Client: The target is the All9031 protein from Nostoc: MKQNQKLFLTIKRRVDSSEGQLLKYLKTEPFDLGTLPEIVMLTLKQHWSPFAMSADGVDGEQLRQRAIWAIEQLEAQAALIRAVFLEPAVVKTQTIANQGQAQQTNGFSDNGFLPQTSSRNHNSSN

The starting minibinder is: EEFSSSGSSSSEKERQLKQLQKNFGKVLKPAAKRLKKIMKSGDNDDELYQSVLKRIKQIIQFFQILYQKILQSQ

Structure prediction before any mutation:
Amino acid sequence: MKQNQKLFLTIKRRVDSSEGQLLKYLKTEPFDLGTLPEIVMLTLKQHWSPFAMSADGVDGEQLRQRAIWAIEQLEAQAALIRAVFLEPAVVKTQTIANQGQAQQTNGFSDNGFLPQTSSRNHNSSN
Amino acid sequence: EEFSSSGSSSSEKERQLKQLQKNFGKVLKPAAKRLKKIMKSGDNDDELYQSVLKRIKQIIQFFQILYQKILQSQ
């Protein structure tokens, strides 16, 4: 078996599906998190790298540090989601923005071509 | 629907901004502590260091976005 073999991961989704829209959002490289493949790999590492390292025989301090890192990344993500979407002030603001964004993105009420690509601060031209 | 709270939109905006800052401070503090620990250990050239930096950047950017939305939506 060649030791330089590469593995591939291919994910195909229709653009009009919810998963396709998620991939489309991530392709915009939000928050300078990296390219879509980099974001996917980071997500996989946060969930699975301690288990994969353990199964590969890694032990001791290296495995411990990876596990601590993974736990901290997952906890930070959960805390961020809570802060953005579940706090009363943020939920209230997000609901208003979603209604305005949907209304402006749904330019079908006035111009049907408001793409989601507009800057975040003028939802009318999304 | 408590009308008095909505009738004080500037005061409500200030309350929302303070709550947002408090919530994001709670999220940011552990990440900043982790970064400092990684920098002290001297093994900060790998993906662990970069991932914590990216997390901190993400948190700050979400804070800035939500901060602006509160200023504009009310």

Consultant: Every structure and binding outcome discussed here is computed, not measured.

Client: Does serine in place of the binder's Val27, with alanine in place of Ile65, strengthen binding?

Consultant: The starting design has no reliable placement on the target, so neither residue has contacts to describe. No, predicted binding gets weaker. The variant also fails to settle, leaving the cause unclear. The start remains our baseline, the best design so far.

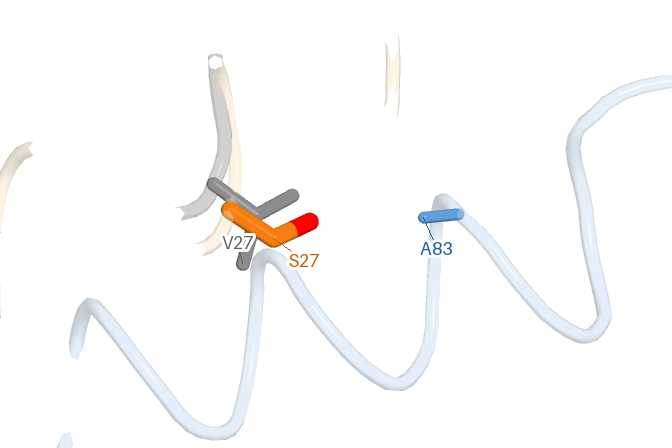
Serine in place of Val27 near target Ala83, with the old binder overlaid on the new pose; close-ups show old side chains in gray, new ones in orange and target residues in blue. Here and below, any dashes link polar atoms that lie close in one sampled model; the discussion ignores those that don't recur across predictions.

Client: Which way does affinity move with glutamate in place of Lys54 and methionine in place of Ile70, both in the binder's second helix?

Consultant: Downward, in the prediction. Neither version docks convincingly, so contacts offer no explanation.

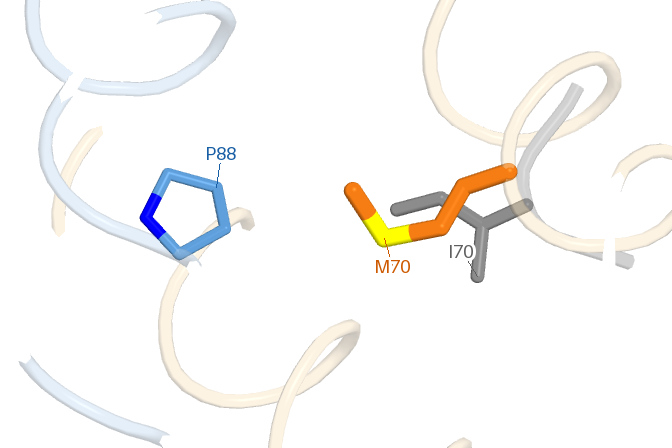
Methionine in place of Ile70 near target Pro88, with the old binder overlaid on the new pose.

Client: With methionine in place of Arg55, in the same helix, does the variant bind less well than the baseline?

Consultant: Yes, it is predicted to bind less well. Its placement is still uncertain, and the arginine stays.

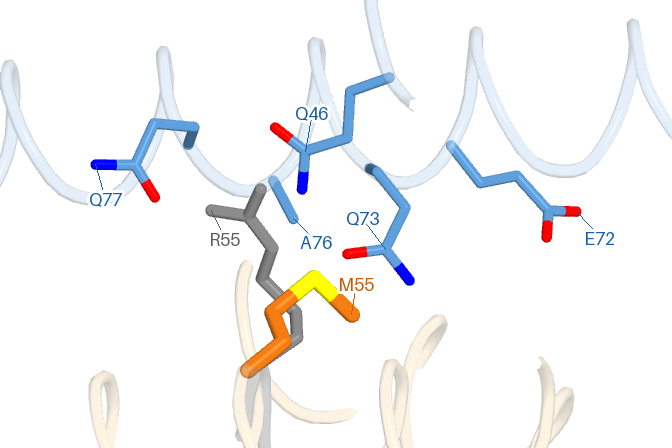
Methionine in place of Arg55, with target Gln46, Gln73 and Gln77.

Client: Would you keep or drop isoleucine in place of Asn23 with tyrosine in place of Arg34, both in the first helix?

Consultant: Keep them; predicted binding improves, and this becomes the baseline. The binder now has a definite pose. Ile23 rests against target Ala83, Glu87 and Val90, while Tyr34 meets target Ile68, Trp69 and Glu72 and hydrogen-bonds to the Trp69 backbone. Less polar side chains probably suit these partly hydrophobic patches, though neither substitution can take the credit alone.

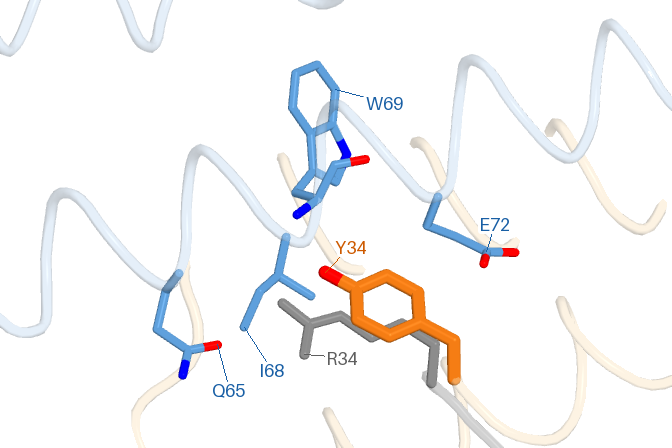
Tyrosine in place of Arg34, with target Ile68, Trp69 and Glu72.

Client: Gln16, in the first helix, has no lasting target contact. Would binding suffer with leucine in its place?

Consultant: No, it is expected to hold steady. Leucine grazes target Ala89, Lys92, Thr93 and Ile96, and the pose shifts. Among other changes, binder Glu12 gains a salt bridge to target Lys92, while binder Ile59 loses target Leu80. Gains and losses may cancel, and the baseline stands.

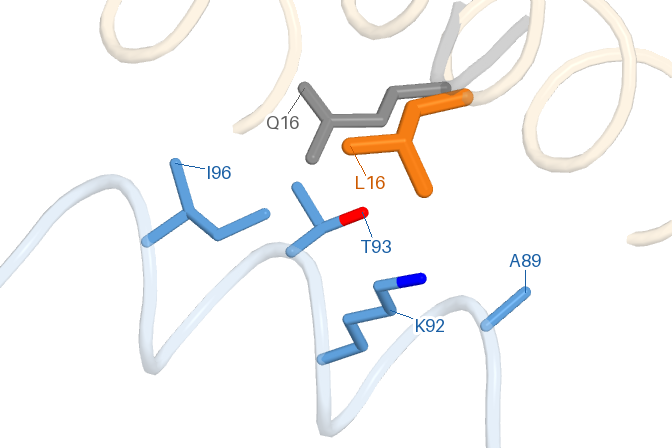
Leucine in place of Gln16 near target Ala89, Lys92, Thr93 and Ile96, with the old binder overlaid on the new pose.

Client: Lys69, in the second helix, just brushes target Ala97. Does binding survive methionine in its place?

Consultant: Yes, intact, as modelled. Methionine sits more fully against Ala97, but binder Arg55 loses its hydrogen bond to target Gln46. The extra nonpolar contact seems to offer no net benefit, so Lys69 stays.

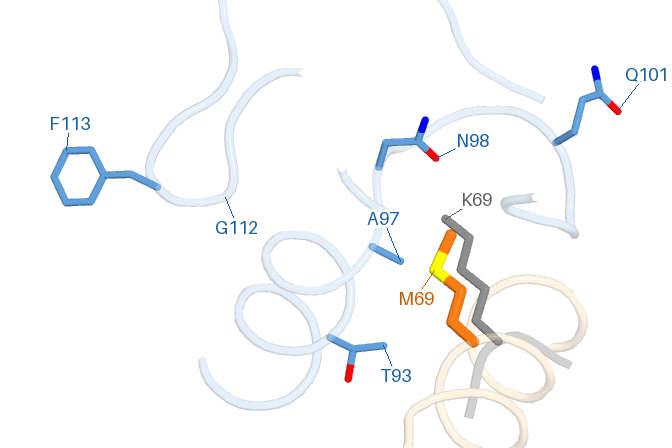
Methionine in place of Lys69, with target Ala97 and its neighbours.

Client: Asp45, in the binder's connecting loop, forms a salt bridge with target Arg66. Does isoleucine in its place strengthen binding?

Consultant: No, predicted binding stays about the same. Isoleucine finds no stable partner, suggesting that the lost bridge contributes little, as is common for charge pairs exposed to water. The baseline keeps Asp45.

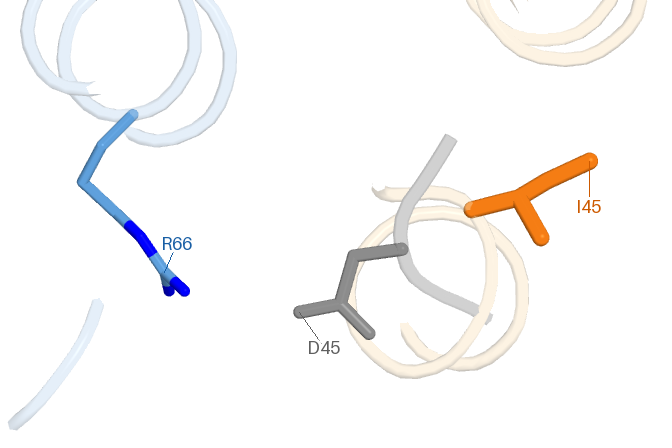
Isoleucine in place of Asp45, with target Arg66.

Client: Lys57, in the second helix, makes a salt bridge with target Asp32. Which way does affinity move with asparagine in its place?

Consultant: Nowhere; the computed affinity stays put. Asparagine and binder Gln61 both hydrogen-bond to the backbone of target Phe31, and binder Gln58 bonds to target Gln77. These may compensate for the bridge. The substitution is not carried forward.

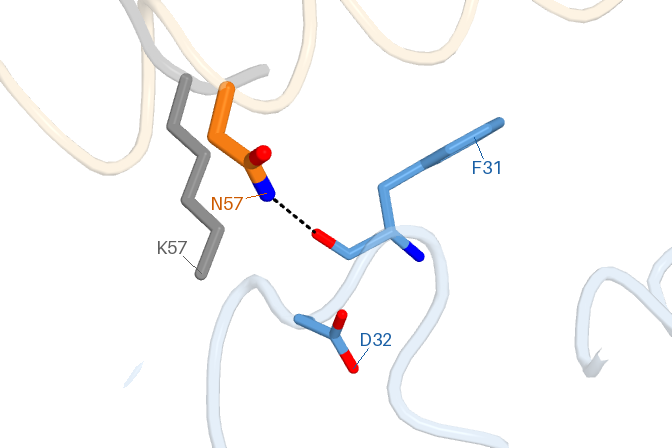
Asparagine in place of Lys57, with target Phe31 and Asp32.

Client: Binder Arg55 hydrogen-bonds to target Gln46, Gln73 and Gln77 and lies against Ala76 and Gln77. A turn along, binder Ile59 touches target Leu80. With tryptophan in place of Arg55 and valine in place of Ile59, does the variant bind less well?

Consultant: Yes, less well by prediction, so both are dropped. The binder no longer has a dependable pose. Tryptophan cannot reproduce arginine's spread of hydrogen bonds, and valine has less reach than isoleucine. Either could be responsible.

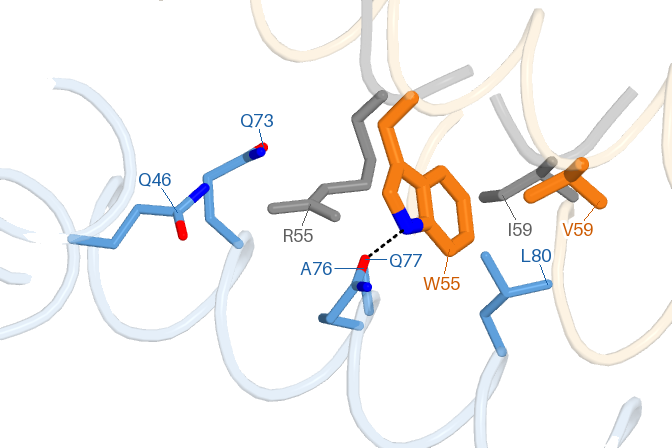
Tryptophan in place of Arg55 and valine in place of Ile59, with target Gln46, Gln73, Gln77 and Leu80.

Client: Binder Phe24 contacts target Leu80 and Val84. Binder Ser51 hydrogen-bonds to target Trp69 and Gln73, which binder Val52 only skims. Would you keep isoleucine in place of Phe24, alanine in place of Ser51 and serine in place of Val52?

Consultant: Drop them; predicted binding suffers. The placement becomes uncertain again. Poorer hydrophobic packing or lost hydrogen bonds might explain it, but this trial cannot separate three substitutions spread over both helices.

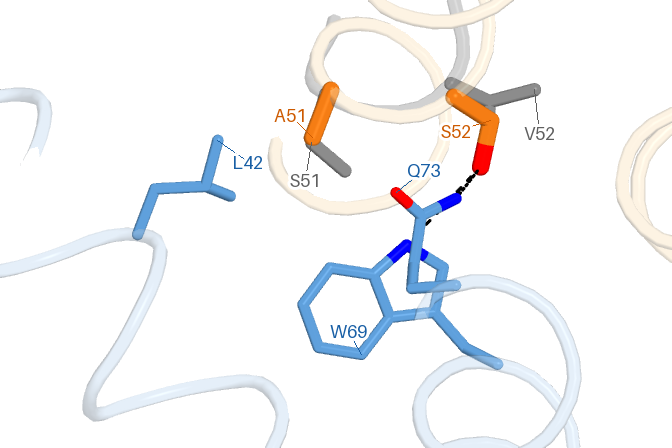
Alanine in place of Ser51 and serine in place of Val52, with target Leu42, Trp69 and Gln73.

Client: Gln58, in the second helix, sits among target Phe31, Leu33 and Leu80. Would binding suffer with leucine in its place?

Consultant: No, modelled binding actually improves, and Leu58 joins the baseline. It touches the same residues, probably matching their hydrophobic surfaces better than a polar amide does. Elsewhere, binder Lys54 and Arg55 gain hydrogen bonds to the backbones of target Leu33 and Gln73 respectively, while binder Tyr34 loses its bond to target Trp69.

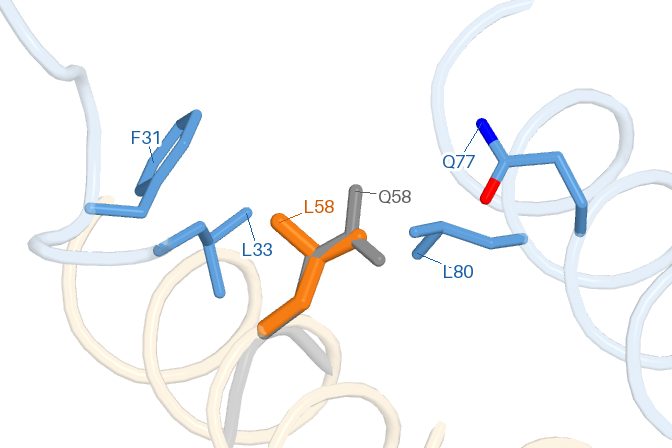
Leucine in place of Gln58, with target Phe31, Leu33 and Leu80.

Client: One turn further, Phe62 presses against target Phe31, Leu80 and Val84. Does binding survive threonine in its place?

Consultant: Yes, and it is predicted to improve, so Thr62 is carried forward. Threonine retains only Leu80, while binder Phe24 trades target Val84 for Leu80. The contacts don't readily explain the gain; perhaps the large ring crowds this part of the interface.

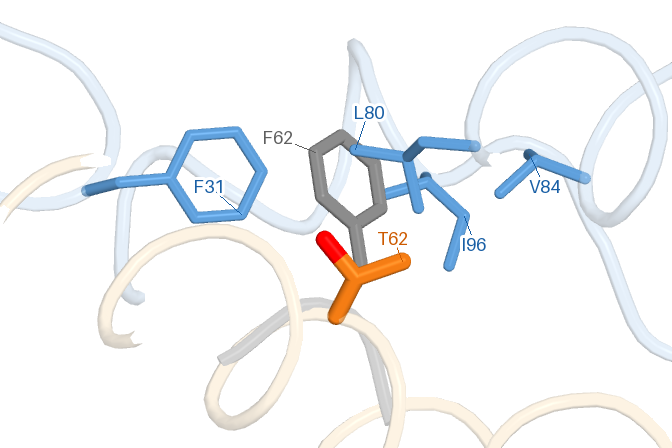
Threonine in place of Phe62, with target Phe31, Leu80 and Val84.

Client: Ile65, further along that helix, only just reaches target Phe31. Does arginine in its place strengthen binding?

Consultant: No, computed binding stays about the same. Arginine lies more fully against the ring, but the cost of sheltering its charge may offset that. Ile65 stays.

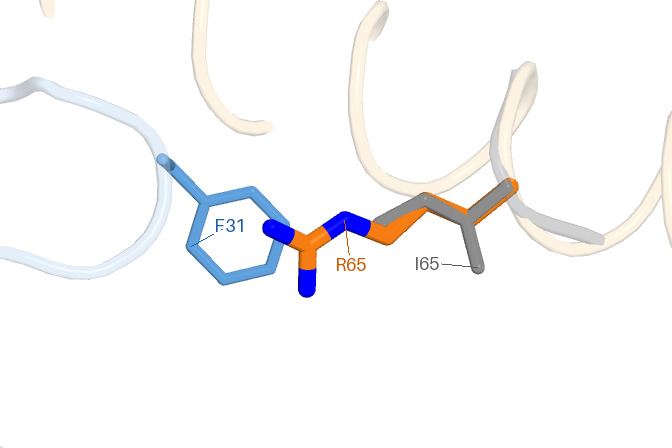
Arginine in place of Ile65 near target Phe31, with the old binder overlaid on the new pose.

Client: Asp43, in the binder's loop, grazes target Gln65. Which way does affinity move with valine in its place?

Consultant: Nowhere, according to the prediction. Valine makes no persistent contact, so this position is probably peripheral. The baseline is unchanged.

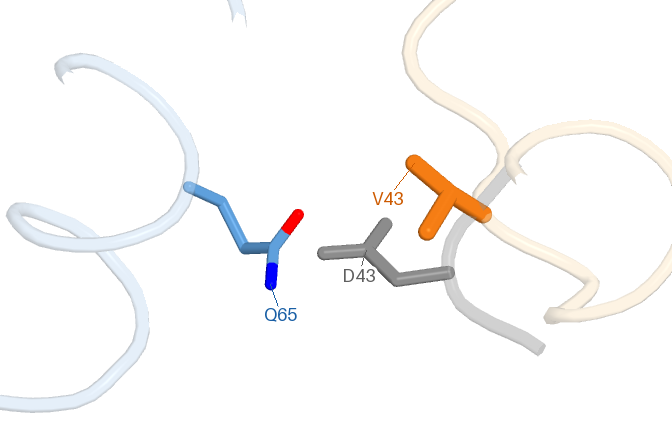
Valine in place of Asp43, with target Gln65.

Client: Leu20, in the first helix, brushes target Val90, and Leu48, in the second, rests on target Trp69. With histidine in place of Leu20 and methionine in place of Leu48, does the variant bind less well?

Consultant: No, just as well, as modelled. Methionine extends across target Gln65, Arg66 and Trp69, but histidine holds no contact and binder Phe24 loses target Leu80. The effects may cancel, or each may be small. Neither substitution is adopted from this trial.

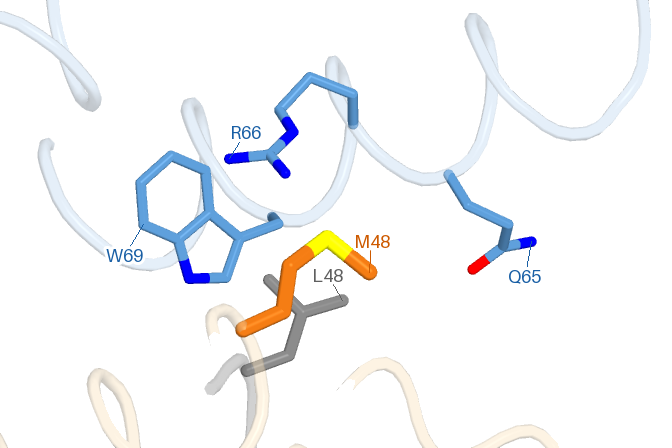
Methionine in place of Leu48, with target Gln65, Arg66 and Trp69.

Client: Glu2, in the binder's tail, has no regular partner. Binder Leu48 and Ser51 both touch target Trp69, the serine also through a hydrogen bond. Would you keep isoleucine in place of Glu2, methionine in place of Leu48 and glycine in place of Ser51?

Consultant: Keep them; predicted binding improves. Ile2 makes no lasting contact. Met48 spans target Gln65, Arg66 and Trp69, and its backbone hydrogen-bonds to Trp69, while Gly51 lightly touches target Leu42, Trp69 and Gln73. Binder Arg55 gains a hydrogen bond to target Gln46 and loses one to the Gln73 backbone, and binder Lys54 loses its packing against target Leu33. Glycine may leave room for Trp69 to settle against methionine, but no single substitution is isolated.

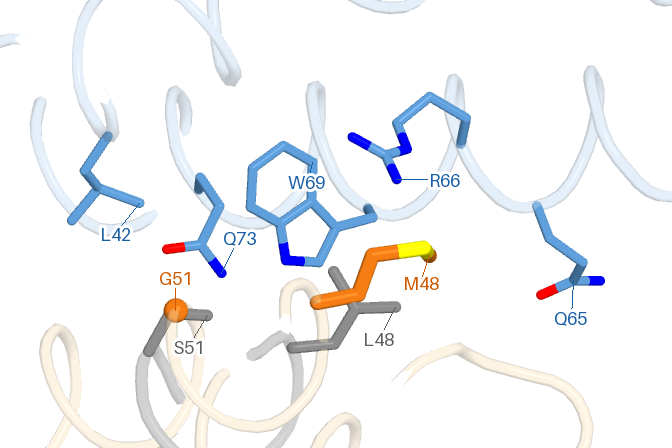
Methionine in place of Leu48 and glycine in place of Ser51, with target Leu42, Gln65, Arg66, Trp69 and Gln73.

Client: Which design is best overall?

Consultant: That one, which is predicted to bind far better than the start. It carries Ile2, Ile23, Tyr34, Met48, Gly51, Leu58 and Thr62: EIFSSSGSSSSEKERQLKQLQKIFGKVLKPAAKYLKKIMKSGDNDDEMYQGVLKRIKLIIQTFQILYQKILQSQ

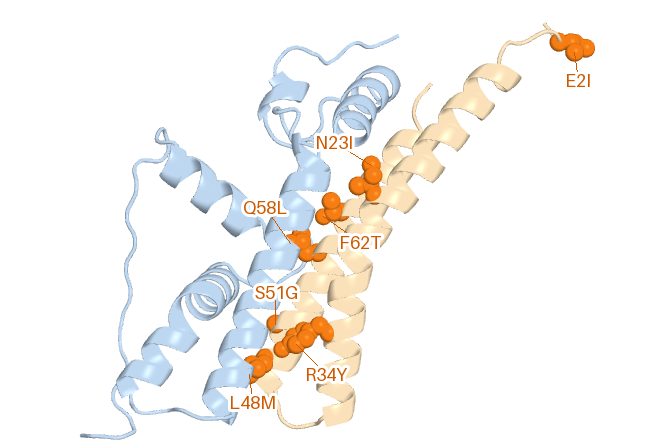
The final complex, with the target in pale blue, the binder in pale orange and side chains that differ from the start as orange spheres.

Client: What does this target want from a binder?

Consultant: The predictions favor largely nonpolar side chains along the binder's first helix: isoleucine at 23 for target Ala83 and Val90, together with tyrosine at 34 for target Ile68 and Trp69. Target Leu80 is a hub, surrounded by binder Phe24, Val27, Leu58, Ile59 and Thr62. There they prefer leucine to glutamine at 58, and the smaller threonine to phenylalanine at 62. Beside target Trp69, they favor a combination that includes flexible methionine at 48 and glycine at 51. Arginine at 55 supplies hydrogen bonds to the target's cluster of glutamines.

They argue against replacing Arg55 with a hydrophobic residue. They also suggest caution about trimming binder Phe24, Val27 or Ile59, although those substitutions come only in combinations. Adding peripheral contacts at 16, 65 or 69, or giving up the salt bridge at 45 or 57, makes little predicted difference.